A lone phenylalanine sits on a helix of the target, a FeoA family protein from Eubacteriales, at a site where hydrophobic side chains mix with charged ones. The binder is an antibody Fv.

Target sequence: MTLDSVKRGQRVKILSIPDDMIRTQAIRFGIAEGAVVTCREIVPAGPVVISLHNQEIAIGRKLAKNIMVEAVVSSPEKALPDKIE

Starting design: VH: EVQLVESGPALVKPTQTLTLTCSFSGFSLSSPGIALSWIRQPPGKALEWLALIMDLPRRDYITYSSSLKTRLTISKDTSKSQVVLTMTNMDPVDTATYYCARVRLDDDGAPTGFDLWGRGTLVTVSS VL: QPVLTQPPSASGTPGQRVTISCSGSSSNFENLYISWYQQVPGTAPKLLIYGNNKRPSGVPDRFSGSKSATSASLAISGLQSEDEADYYCAASDAFIVSDTVFGGGTKLTVL

Computed backbone of the complex, before any changes:
């Protein structure tokens, strides 16, 4: 999936940035293959705000749609129910 | 009418903190496709960008000039239609006209230019 | 951030076409949005061109912008005496909301 399709709060790992010019641009801000980022805000027809290395970066959709990502897999763990009897 | 108006002290002493207010009318910062910046111009010199604030649904997005970021704070008060810039430790070299300007974003959220400017306010830092 | 270089001055006579250049480091210039501003002395800047080559409503079509991989140009055709002003280019990243940088300005004299 692409970075512009992530949801608020989702952690994703950067898989690839196929376009060389876009990759060069992204690397300047630490957005490289293997990096893990968190989506802090996503605006329809507007920027995607990610958190990386304790910095927030607002990324335009032109860049975000060309960055391939995968969800960071959480270990399934049994959770306590919302209420306790 | 759509406009921006800067206000603040005309004179500050060295080491003081400058507080500038941009009052805007005729548009909302929460409208899609816009942000607001501060820009200054020393007398007879070039324009210098200082900061940007963007109003997002659940947070503000803020950037500062890398050379000045330790001295700058930008915030907004949407109930008053105002954006505020503070600049600490003022020095005579900070004497300039300070402008508030509206940023036009493209459909992907990237800045394309400053499409509305206030008239500016001259701030003189005494010696 | 790249340094934007403009000639410090330019001149022309009424009716001529003049161009004002804006150049920066070649490694990042292709990824920038360039905008152009006119500043009459004692007044605030006015937007002439945004997003490299777009003209806002109310700006005459004799003002045009263009951009290559390493430079940008503002062209003024049909030069008029009221075009005598300072002209600034500015650059913003076209992909990431970050710093904006201004060129040093060009003083245009209409002879």
């Amino acid at each position: 999936m692409t970075l512009d399709s992530v949801k608020r709060g989702q952690r994703v790992k950067i898989l690839s940035i196929p376009d060389d010019m876009i990759r060069t641009q992204a690397i300047r801000f630490g957005i490289a293959e293997g990096a893990v980022v968190t989506c802090r805000e996503i605006v329809p027809a507007g920027p995607v705000v990610i958190s990386l290395h304790n910095q927030e970066i607002a990324i335009g959709r032109k860049l975000a749609k060309n960055i391939m990502v995968e969800a960071v897999v959480s270990s399934p763990e049994k959770a306590l129910p919302d209420k306790i009897e | 009418e759509v406009q921006l108006v800067e206000s603040g002290p005309a004179l500050v002493k060295p080491t003081q903190t400058l507080t500038l207010t941009c009052s805007f009318s005729g548009f909302s910062l929460s409208s899609p496709g816009i942000a607001l910046s501060w820009i200054r111009q020393p007398p007879g010199k070039a324009l210098e960008w200082l900061a940007l604030i963007m109003d997002l649904p659940r947070r503000d997005y803020i950037t500062y000039s890398s050379s000045l970021k330790t001295r700058l704070t930008i915030s907004k008060d949407t109930s008053k239609s105002q954006v505020v810039l503070t600049m600490t430790n003022m020095d005579p070299v900070d004497t300039a006209t300070y402008y508030c300007a509206r940023v036009r974003l493209d459909d992907d959220g990237a800045p394309t230019g400053f499409d509305l400017w206030g008239r500016g306010t001259l701030v003189t830092v005494s010696s | 951030q790249p340094v934007l270089t403009q000639p410090p001055s330019a001149s022309g006579t009424p009716g001529q076409r003049v161009t004002i250049s804006c150049s920066g480091s070649s490694s990042n210039f292709e990824n920038l949005y360039i905008s152009w501003y006119q500043q009459v002395p004692g007044t605030a800047p006015k937007l002439l061109i945004y997003g490299n080559n777009k003209r806002p409503s109310g700006v005459p079509d004799r003002f045009s912008g263009s951009k290559s991989a390493t430079s940008a140009s503002l062209a003024i055709s049909g030069l008029q005496s009221e075009d005598e002003a300072d002209y600034y280019c500015a650059a913003s990243d076209a992909f990431i909301v970050s710093d904006t940088v201004f060129g040093g300005g060009t003083k245009l004299t209409v002879l």

All structures and outcomes here are computed, from an assessment of the predicted interface, and none is measured. Numbering runs sequentially along each chain rather than by an antibody scheme. Binder residues are marked VH or VL, and unmarked residues belong to the target. Each variant is compared with its parent, the best design so far.

How does a variant with tyrosine in place of VL Ile96 fare against the parent?

It is predicted to fare worse and is dropped. In CDR-L3, the isoleucine rests against Phe29 and Leu63. Tyrosine keeps both, reaches Ile57 and Ile59, and hydrogen-bonds to the backbone of Gln25 and Ala26. These added contacts do not explain the decline, though the larger, more polar ring may fit this hydrophobic patch less well.

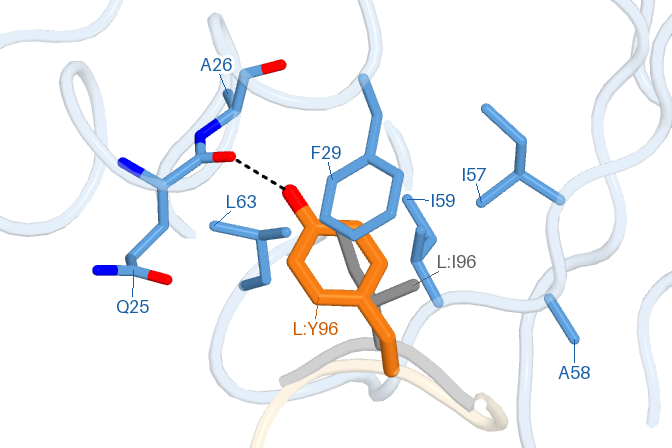
Tyrosine (orange) in place of VL Ile96 (gray), with target residues including Gln25, Phe29 and Leu63 in blue. Here and below, any dashes link polar atoms that lie close in one sampled model; some don't hold up in repeat predictions, and the text doesn't count them.

Is it favorable to combine glutamates in place of VH Asp106 and VH Asp107, tryptophan in place of VH Asp108, and methionine in place of VL Asn28?

No, the prediction is unfavorable, and the parent stays. In CDR-H3, VH position 106 loses its salt bridge to Lys62, and the tryptophan lies against Arg61 and Lys65 without the aspartate's backbone hydrogen bond to Arg61. Contact with Ala45 and Arg28 grows, but the pose shifts and no single mutation can be blamed.

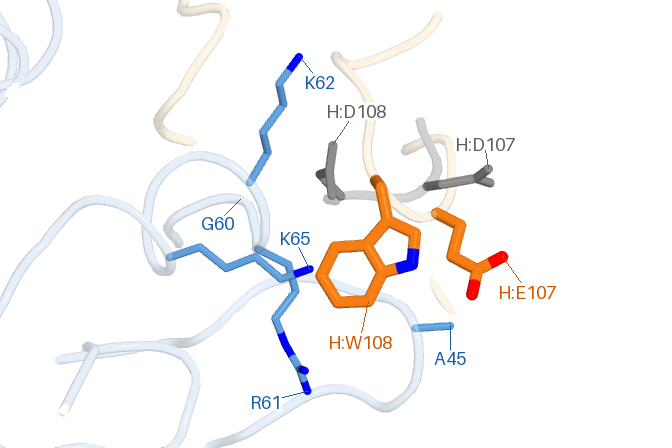
Tryptophan in place of VH Asp108 and glutamate in place of VH Asp107, near Ala45, Arg61, Lys62 and Lys65.

Is binding increased, decreased or unchanged with leucine in place of VH Arg59?

Predicted binding is increased, and this variant becomes the parent. The CDR-H2 arginine lies along Arg40 and Glu41 and forms a salt bridge with Glu56. Leucine gives up the bridge, keeps the other contacts and adds Val49. A neutral, hydrophobic side chain may suit this strand surface better than a positive charge beside Arg40.

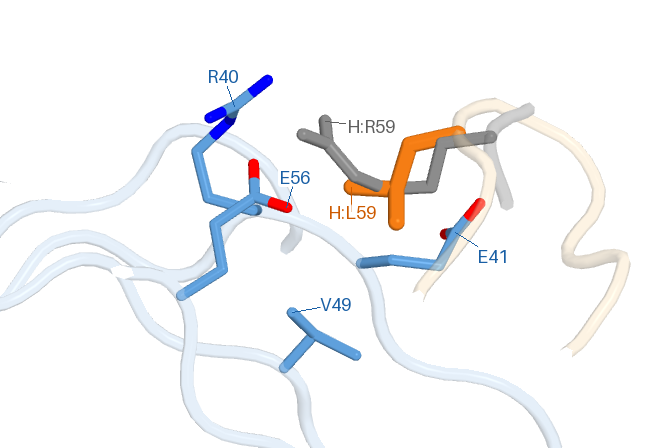
Leucine in place of VH Arg59, with Arg40, Glu41, Val49 and Glu56.

Does binding improve with leucine in place of VH Pro57, asparagine in place of VH Asp60, and isoleucine in place of VH Asp108?

No, modelled binding is far worse, so none is kept. The leucine retains Glu41 and adds a backbone hydrogen bond to Lys83, while the asparagine only grazes the target's tail. The isoleucine touches Lys62 but loses Arg61, backbone bond included, and VH Met54 leaves Pro47. These losses may contribute, but the mutations are not separated.

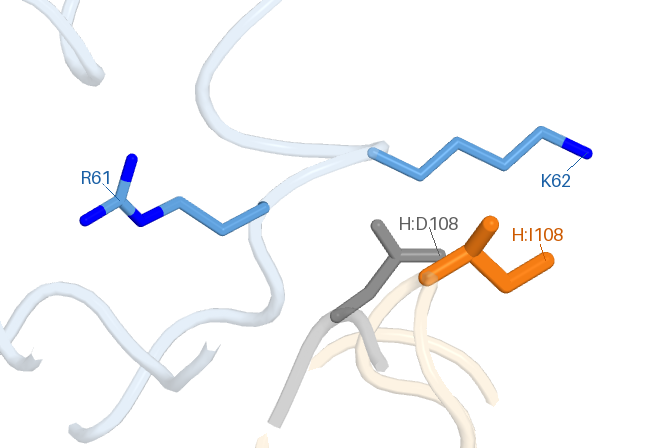
Isoleucine in place of VH Asp108, beside Arg61 and Lys62.

How does the design fare with threonine in place of VH Ser31, valine in place of VH Ala110, and glutamate in place of VL Ala94?

It is predicted to fare better, and all three mutations carry forward. The glutamate turns a backbone hydrogen bond with Lys62 into a salt bridge, while VH Asp106 loses its own bridge to that lysine. The threonine makes no lasting contact and the valine just brushes Gly60. Elsewhere VL Ile96 gains Ile59, and VH Leu59 loses Val49. The new charge pair is a plausible cause, though it is not tested alone.

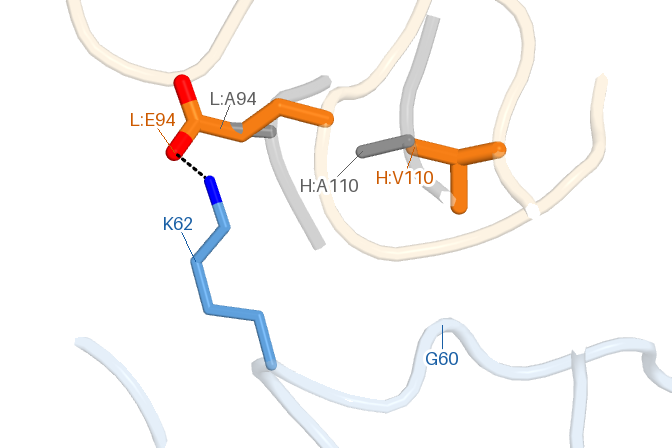
Glutamate in place of VL Ala94 and valine in place of VH Ala110, with Gly60 and Lys62.

Would you call serine in place of VH Thr112 a favorable mutation?

It is computed to be neutral and is not adopted. Neither side chain at this CDR-H3 position holds a contact with the target, which probably explains why removing a methyl group matters little.

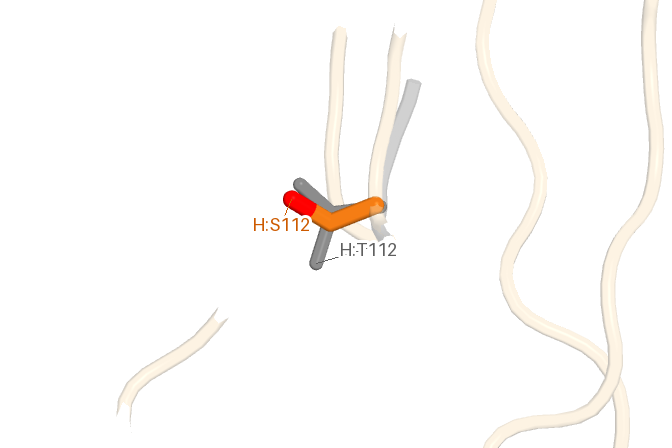
Serine in place of VH Thr112, with no target residue near enough to show.

How would you classify the effect of lysine in place of VH Arg58, leucine in place of VH Asp108, and serine in place of VL Ile96?

Predicted binding is greatly decreased, and the parent stands. In the parent, the arginine's backbone bonds to Glu41, the aspartate's backbone bonds to Arg61, and the isoleucine lies against Phe29 and Ile59. The variant cannot be placed reliably on the target, so its contacts are unknown. Disturbing three loops at once may be too much.

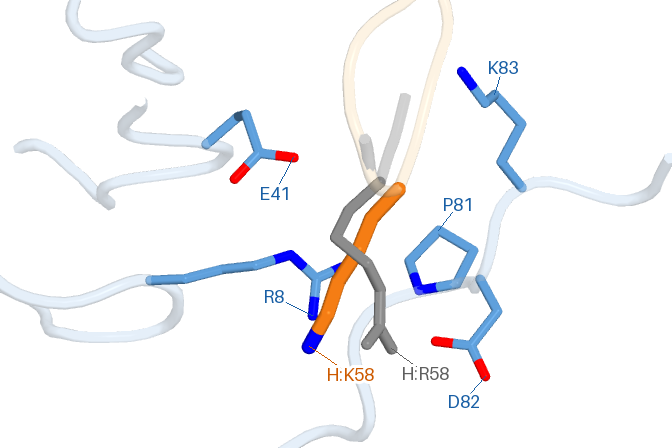
Lysine in place of VH Arg58, overlaid on the parent's pose near Arg8, Glu41 and Lys83.

Does leucine in place of VH Pro57, on its own, improve binding?

No, expected binding stays about the same, and the parent keeps proline. Leucine retains Val43 and adds Glu41, but VH Leu56 trades Glu41 for Val43 and VH Met54 loses Pro47. Contacts seem merely to be redistributed, which suggests that this leucine alone does not account for the earlier triple variant's decline.

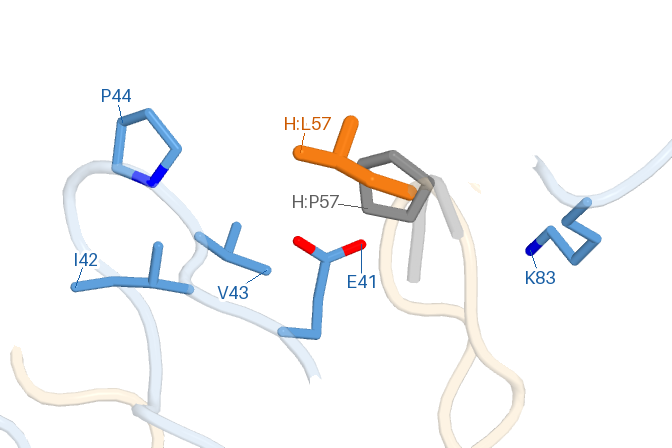
Leucine in place of VH Pro57, along Glu41, Ile42, Val43 and Pro44.

How does a variant fare with phenylalanine in place of VH Met54, lysine in place of VH Asp55, leucine in place of VH Tyr61, and tyrosine in place of VH Asp108?

It fares about equally in the prediction and is set aside. The phenylalanine still meets Pro47. The lysine loses the aspartate's salt bridge to Lys83, but a like-charge approach to Glu85 goes too. The leucine keeps only packing against Ala58 from a broad set of strand contacts. The new tyrosine preserves the backbone bond to Arg61, which may matter more there than a negative charge.

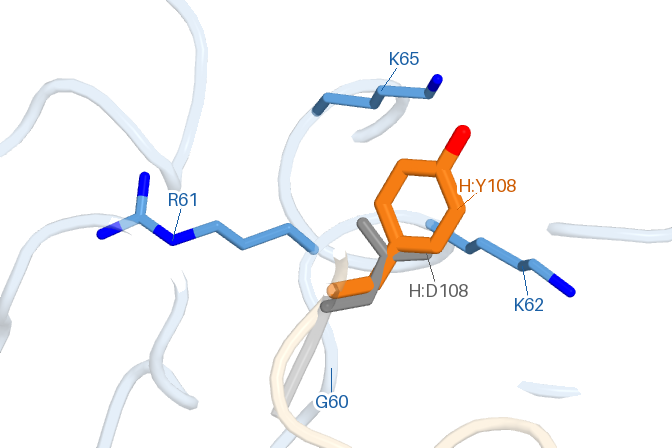
Tyrosine in place of VH Asp108, with Gly60, Arg61, Lys62 and Lys65.

Is it favorable to put glutamine in place of VH Tyr61, glutamate in place of VH Asp107, and serine in place of VL Ile96?

No, it is predicted to be strongly unfavorable and is discarded. The parent's tyrosine spans Val49, Glu56, Ile57 and Ala58, its aspartate skims Ala45 and Gly46, and its isoleucine covers Phe29 and Ile59. No dependable pose emerges for the variant. Both variants with serine at VL position 96 behave this way, hinting that lost hydrophobic packing is involved, though neither isolates it.

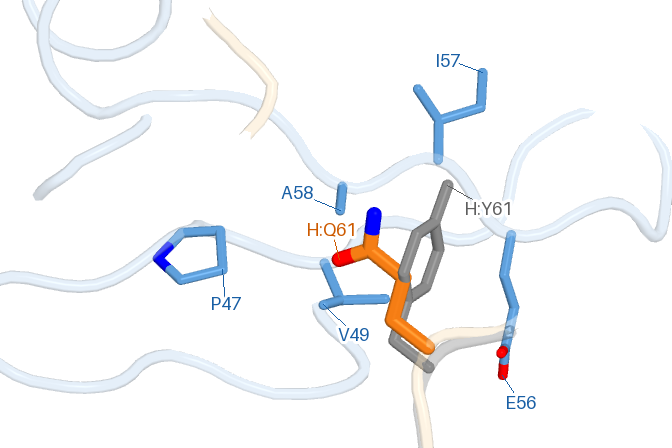
Glutamine in place of VH Tyr61, overlaid on the parent's pose beside Val49, Glu56, Ile57 and Ala58.

Is binding increased, decreased or unchanged with leucines in place of VH Met54 and VH Pro57, proline in place of VH Asp55, and glutamate in place of VL Asp99?

Computed binding is increased, and all four mutations enter the parent. VH Leu54 keeps Pro47, while VH Leu57 keeps Val43 and adds a backbone hydrogen bond to Glu41. The proline gives up the Lys83 salt bridge and, like the glutamate, has no stable target contact. VH Tyr61 gains a hydrogen bond to the Glu56 backbone, and VL Val97 reaches Pro47. CDR-H2 may sit better along the strands, but the credit belongs to the set.

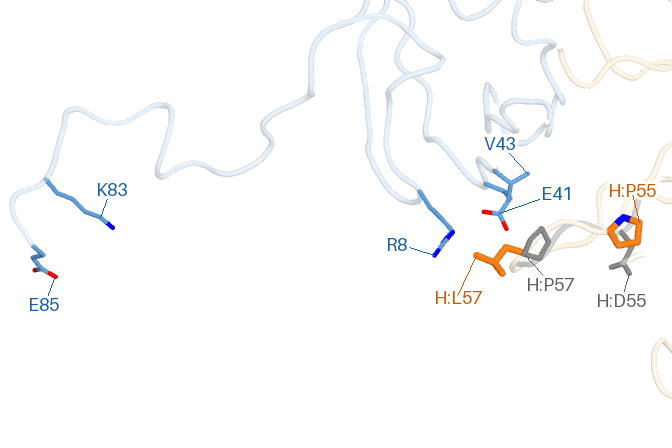
Leucine in place of VH Pro57 and proline in place of VH Asp55, with Glu41, Val43, Lys83 and Glu85.

Does binding improve with serine in place of VH Thr31, leucine in place of VH Ile34, aspartate in place of VH Pro55, and glycine in place of VL Asn31?

No, predicted binding is about the same, and the parent remains. The three VH positions make no lasting target contact before or after, and glycine loosens the asparagine's contact with Gln25. VH Arg58 gains a salt bridge to Glu41 as its neighbors lose contacts with Glu41 and Arg40, perhaps an even trade.

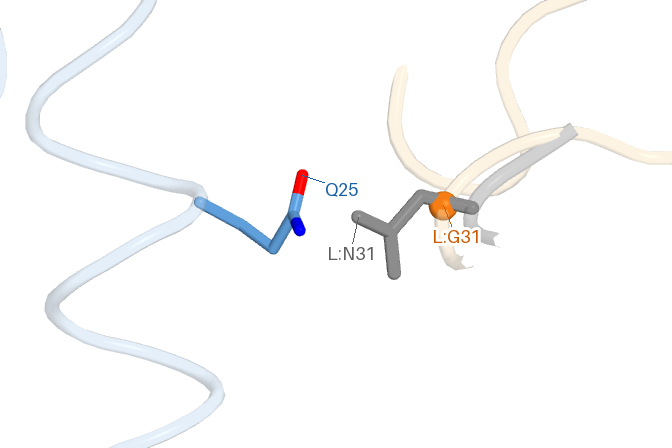
Glycine in place of VL Asn31, next to Gln25.

How does the design fare with alanine in place of VH Arg58, valine in place of VH Asp108, and leucine in place of VL Asn31?

It is modelled as far worse and is dropped. Alanine removes a positive charge near Arg8 while keeping the backbone bond to Glu41, and leucine touches Met21 as well as Gln25. Valine still lies against Arg61 and Lys62 but lacks the backbone bond to Arg61. VH Leu54 and VH Tyr61 also lose contacts, and together these losses may outweigh any relief of repulsion.

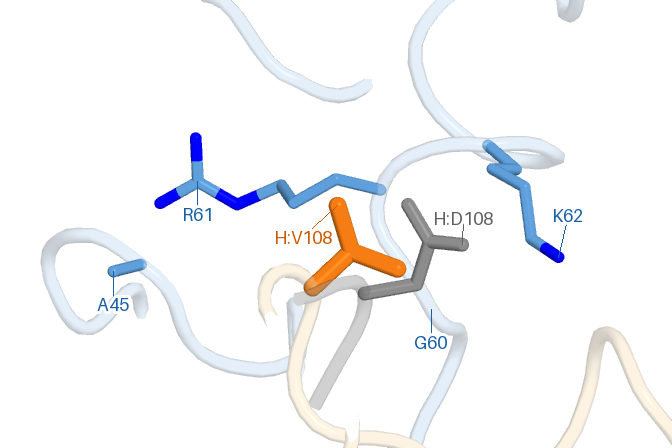
Valine in place of VH Asp108, with Ala45, Gly60, Arg61 and Lys62.

Is it favorable to combine serine in place of VH Asp107, asparagine in place of VH Asp108, isoleucine in place of VL Phe95, and proline in place of VL Ile96?

No, the prediction is highly unfavorable, and nothing carries forward. The parent's two VL residues cover Gln25, Phe29, Ile59, Lys62 and Leu63, while the VH pair lies by Ala45, Arg61 and Lys62. The variant's placement is too uncertain to give contacts. Losing the aromatic ring or constraining CDR-L3 with proline could each contribute.

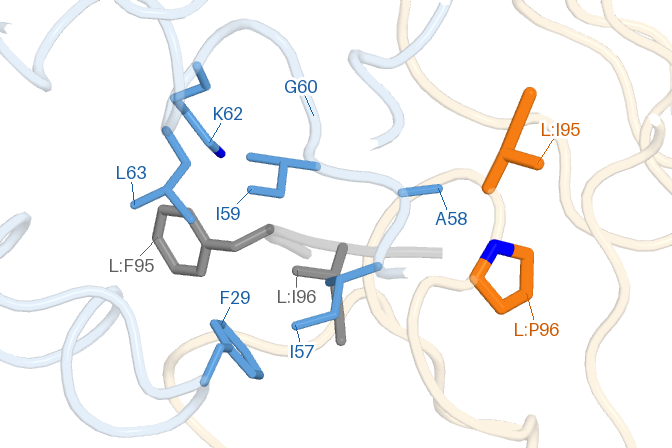
Isoleucine in place of VL Phe95 and proline in place of VL Ile96, overlaid on the parent's pose near Phe29, Ile59, Lys62 and Leu63.

How would you classify the effect of tyrosine in place of VL Asn28?

Expected binding is essentially unchanged, so asparagine stays. This CDR-L1 residue only skirts Gln25 and Arg28, whereas tyrosine settles against Arg28. Extra packing at this edge apparently adds little.

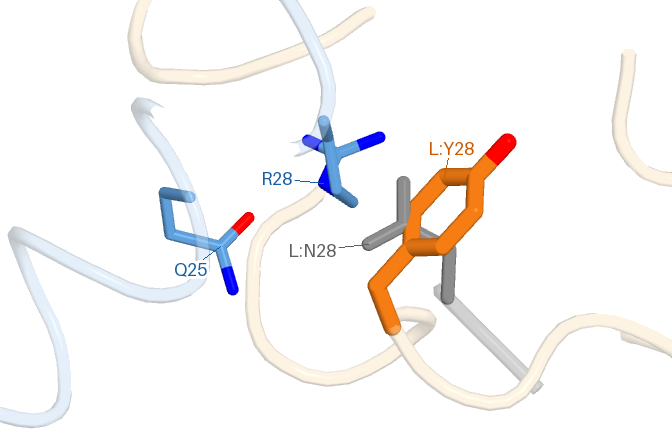
Tyrosine in place of VL Asn28, with the target's Gln25 and Arg28.

Does threonine in place of VL Phe95 improve binding?

No, predicted binding is far worse, and phenylalanine stays. It nestles among Gln25, Lys62 and Leu63, and its backbone hydrogen-bonds to that of Gly60. With threonine, no trustworthy pose is found. This mutation stands alone, so the position clearly matters, probably because a small polar side chain cannot fill the space between the helices.

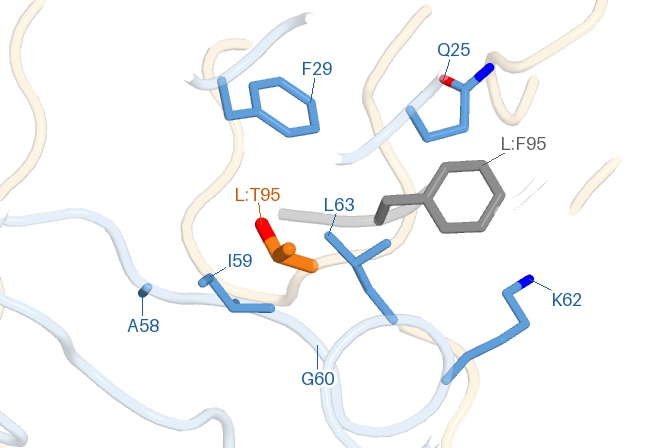
Threonine in place of VL Phe95, overlaid on the parent's pose near Gln25, Gly60, Lys62 and Leu63.

The best design overall carries VH Thr31, VH Leu54, VH Pro55, VH Leu57, VH Leu59, VH Val110, VL Glu94 and VL Glu99. It is predicted to bind far better than the starting design, with a confidently modelled interface.

Final design: VH: EVQLVESGPALVKPTQTLTLTCSFSGFSLSTPGIALSWIRQPPGKALEWLALILPLLRLDYITYSSSLKTRLTISKDTSKSQVVLTMTNMDPVDTATYYCARVRLDDDGVPTGFDLWGRGTLVTVSS VL: QPVLTQPPSASGTPGQRVTISCSGSSSNFENLYISWYQQVPGTAPKLLIYGNNKRPSGVPDRFSGSKSATSASLAISGLQSEDEADYYCAASDEFIVSETVFGGGTKLTVL

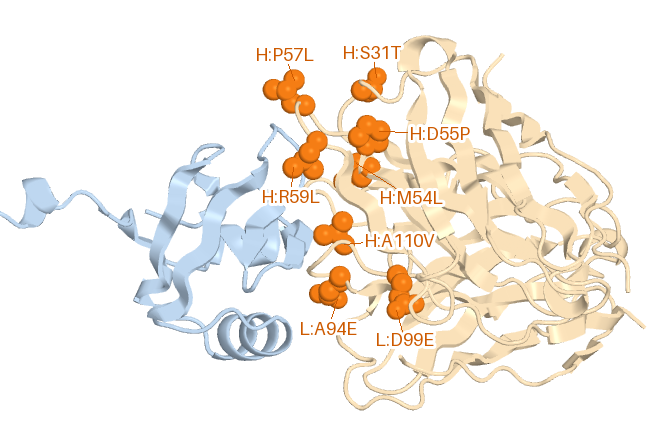
The final complex, with the target in pale blue, the binder in pale orange, and side chains that differ from the start as orange spheres.

Against this target, the predictions favor a hydrophobic CDR-L3 tip: an aromatic VL Phe95 by Leu63, an aliphatic VL Ile96 on Phe29 and Ile59, and VL Val97 pairing backbones with Ala58. Beside it, acidic VL Asp93 and VL Glu94 meet Arg28 and Lys62. Along the strands they favor a leucine-rich CDR-H2, most clearly at VH position 59, with VH Tyr61 bonding to the target's backbone, although leucine there is tolerated in one combination.

They also favor keeping the backbone bond from VH position 108 to Arg61, since the only tolerated replacement preserves it, though that position is never mutated alone. They disfavor threonine at VL position 95, tyrosine at VL position 96 and, less certainly, serine or proline at the latter or replacement of VH Arg58. Added bulk and extra contacts do not by themselves improve predicted binding.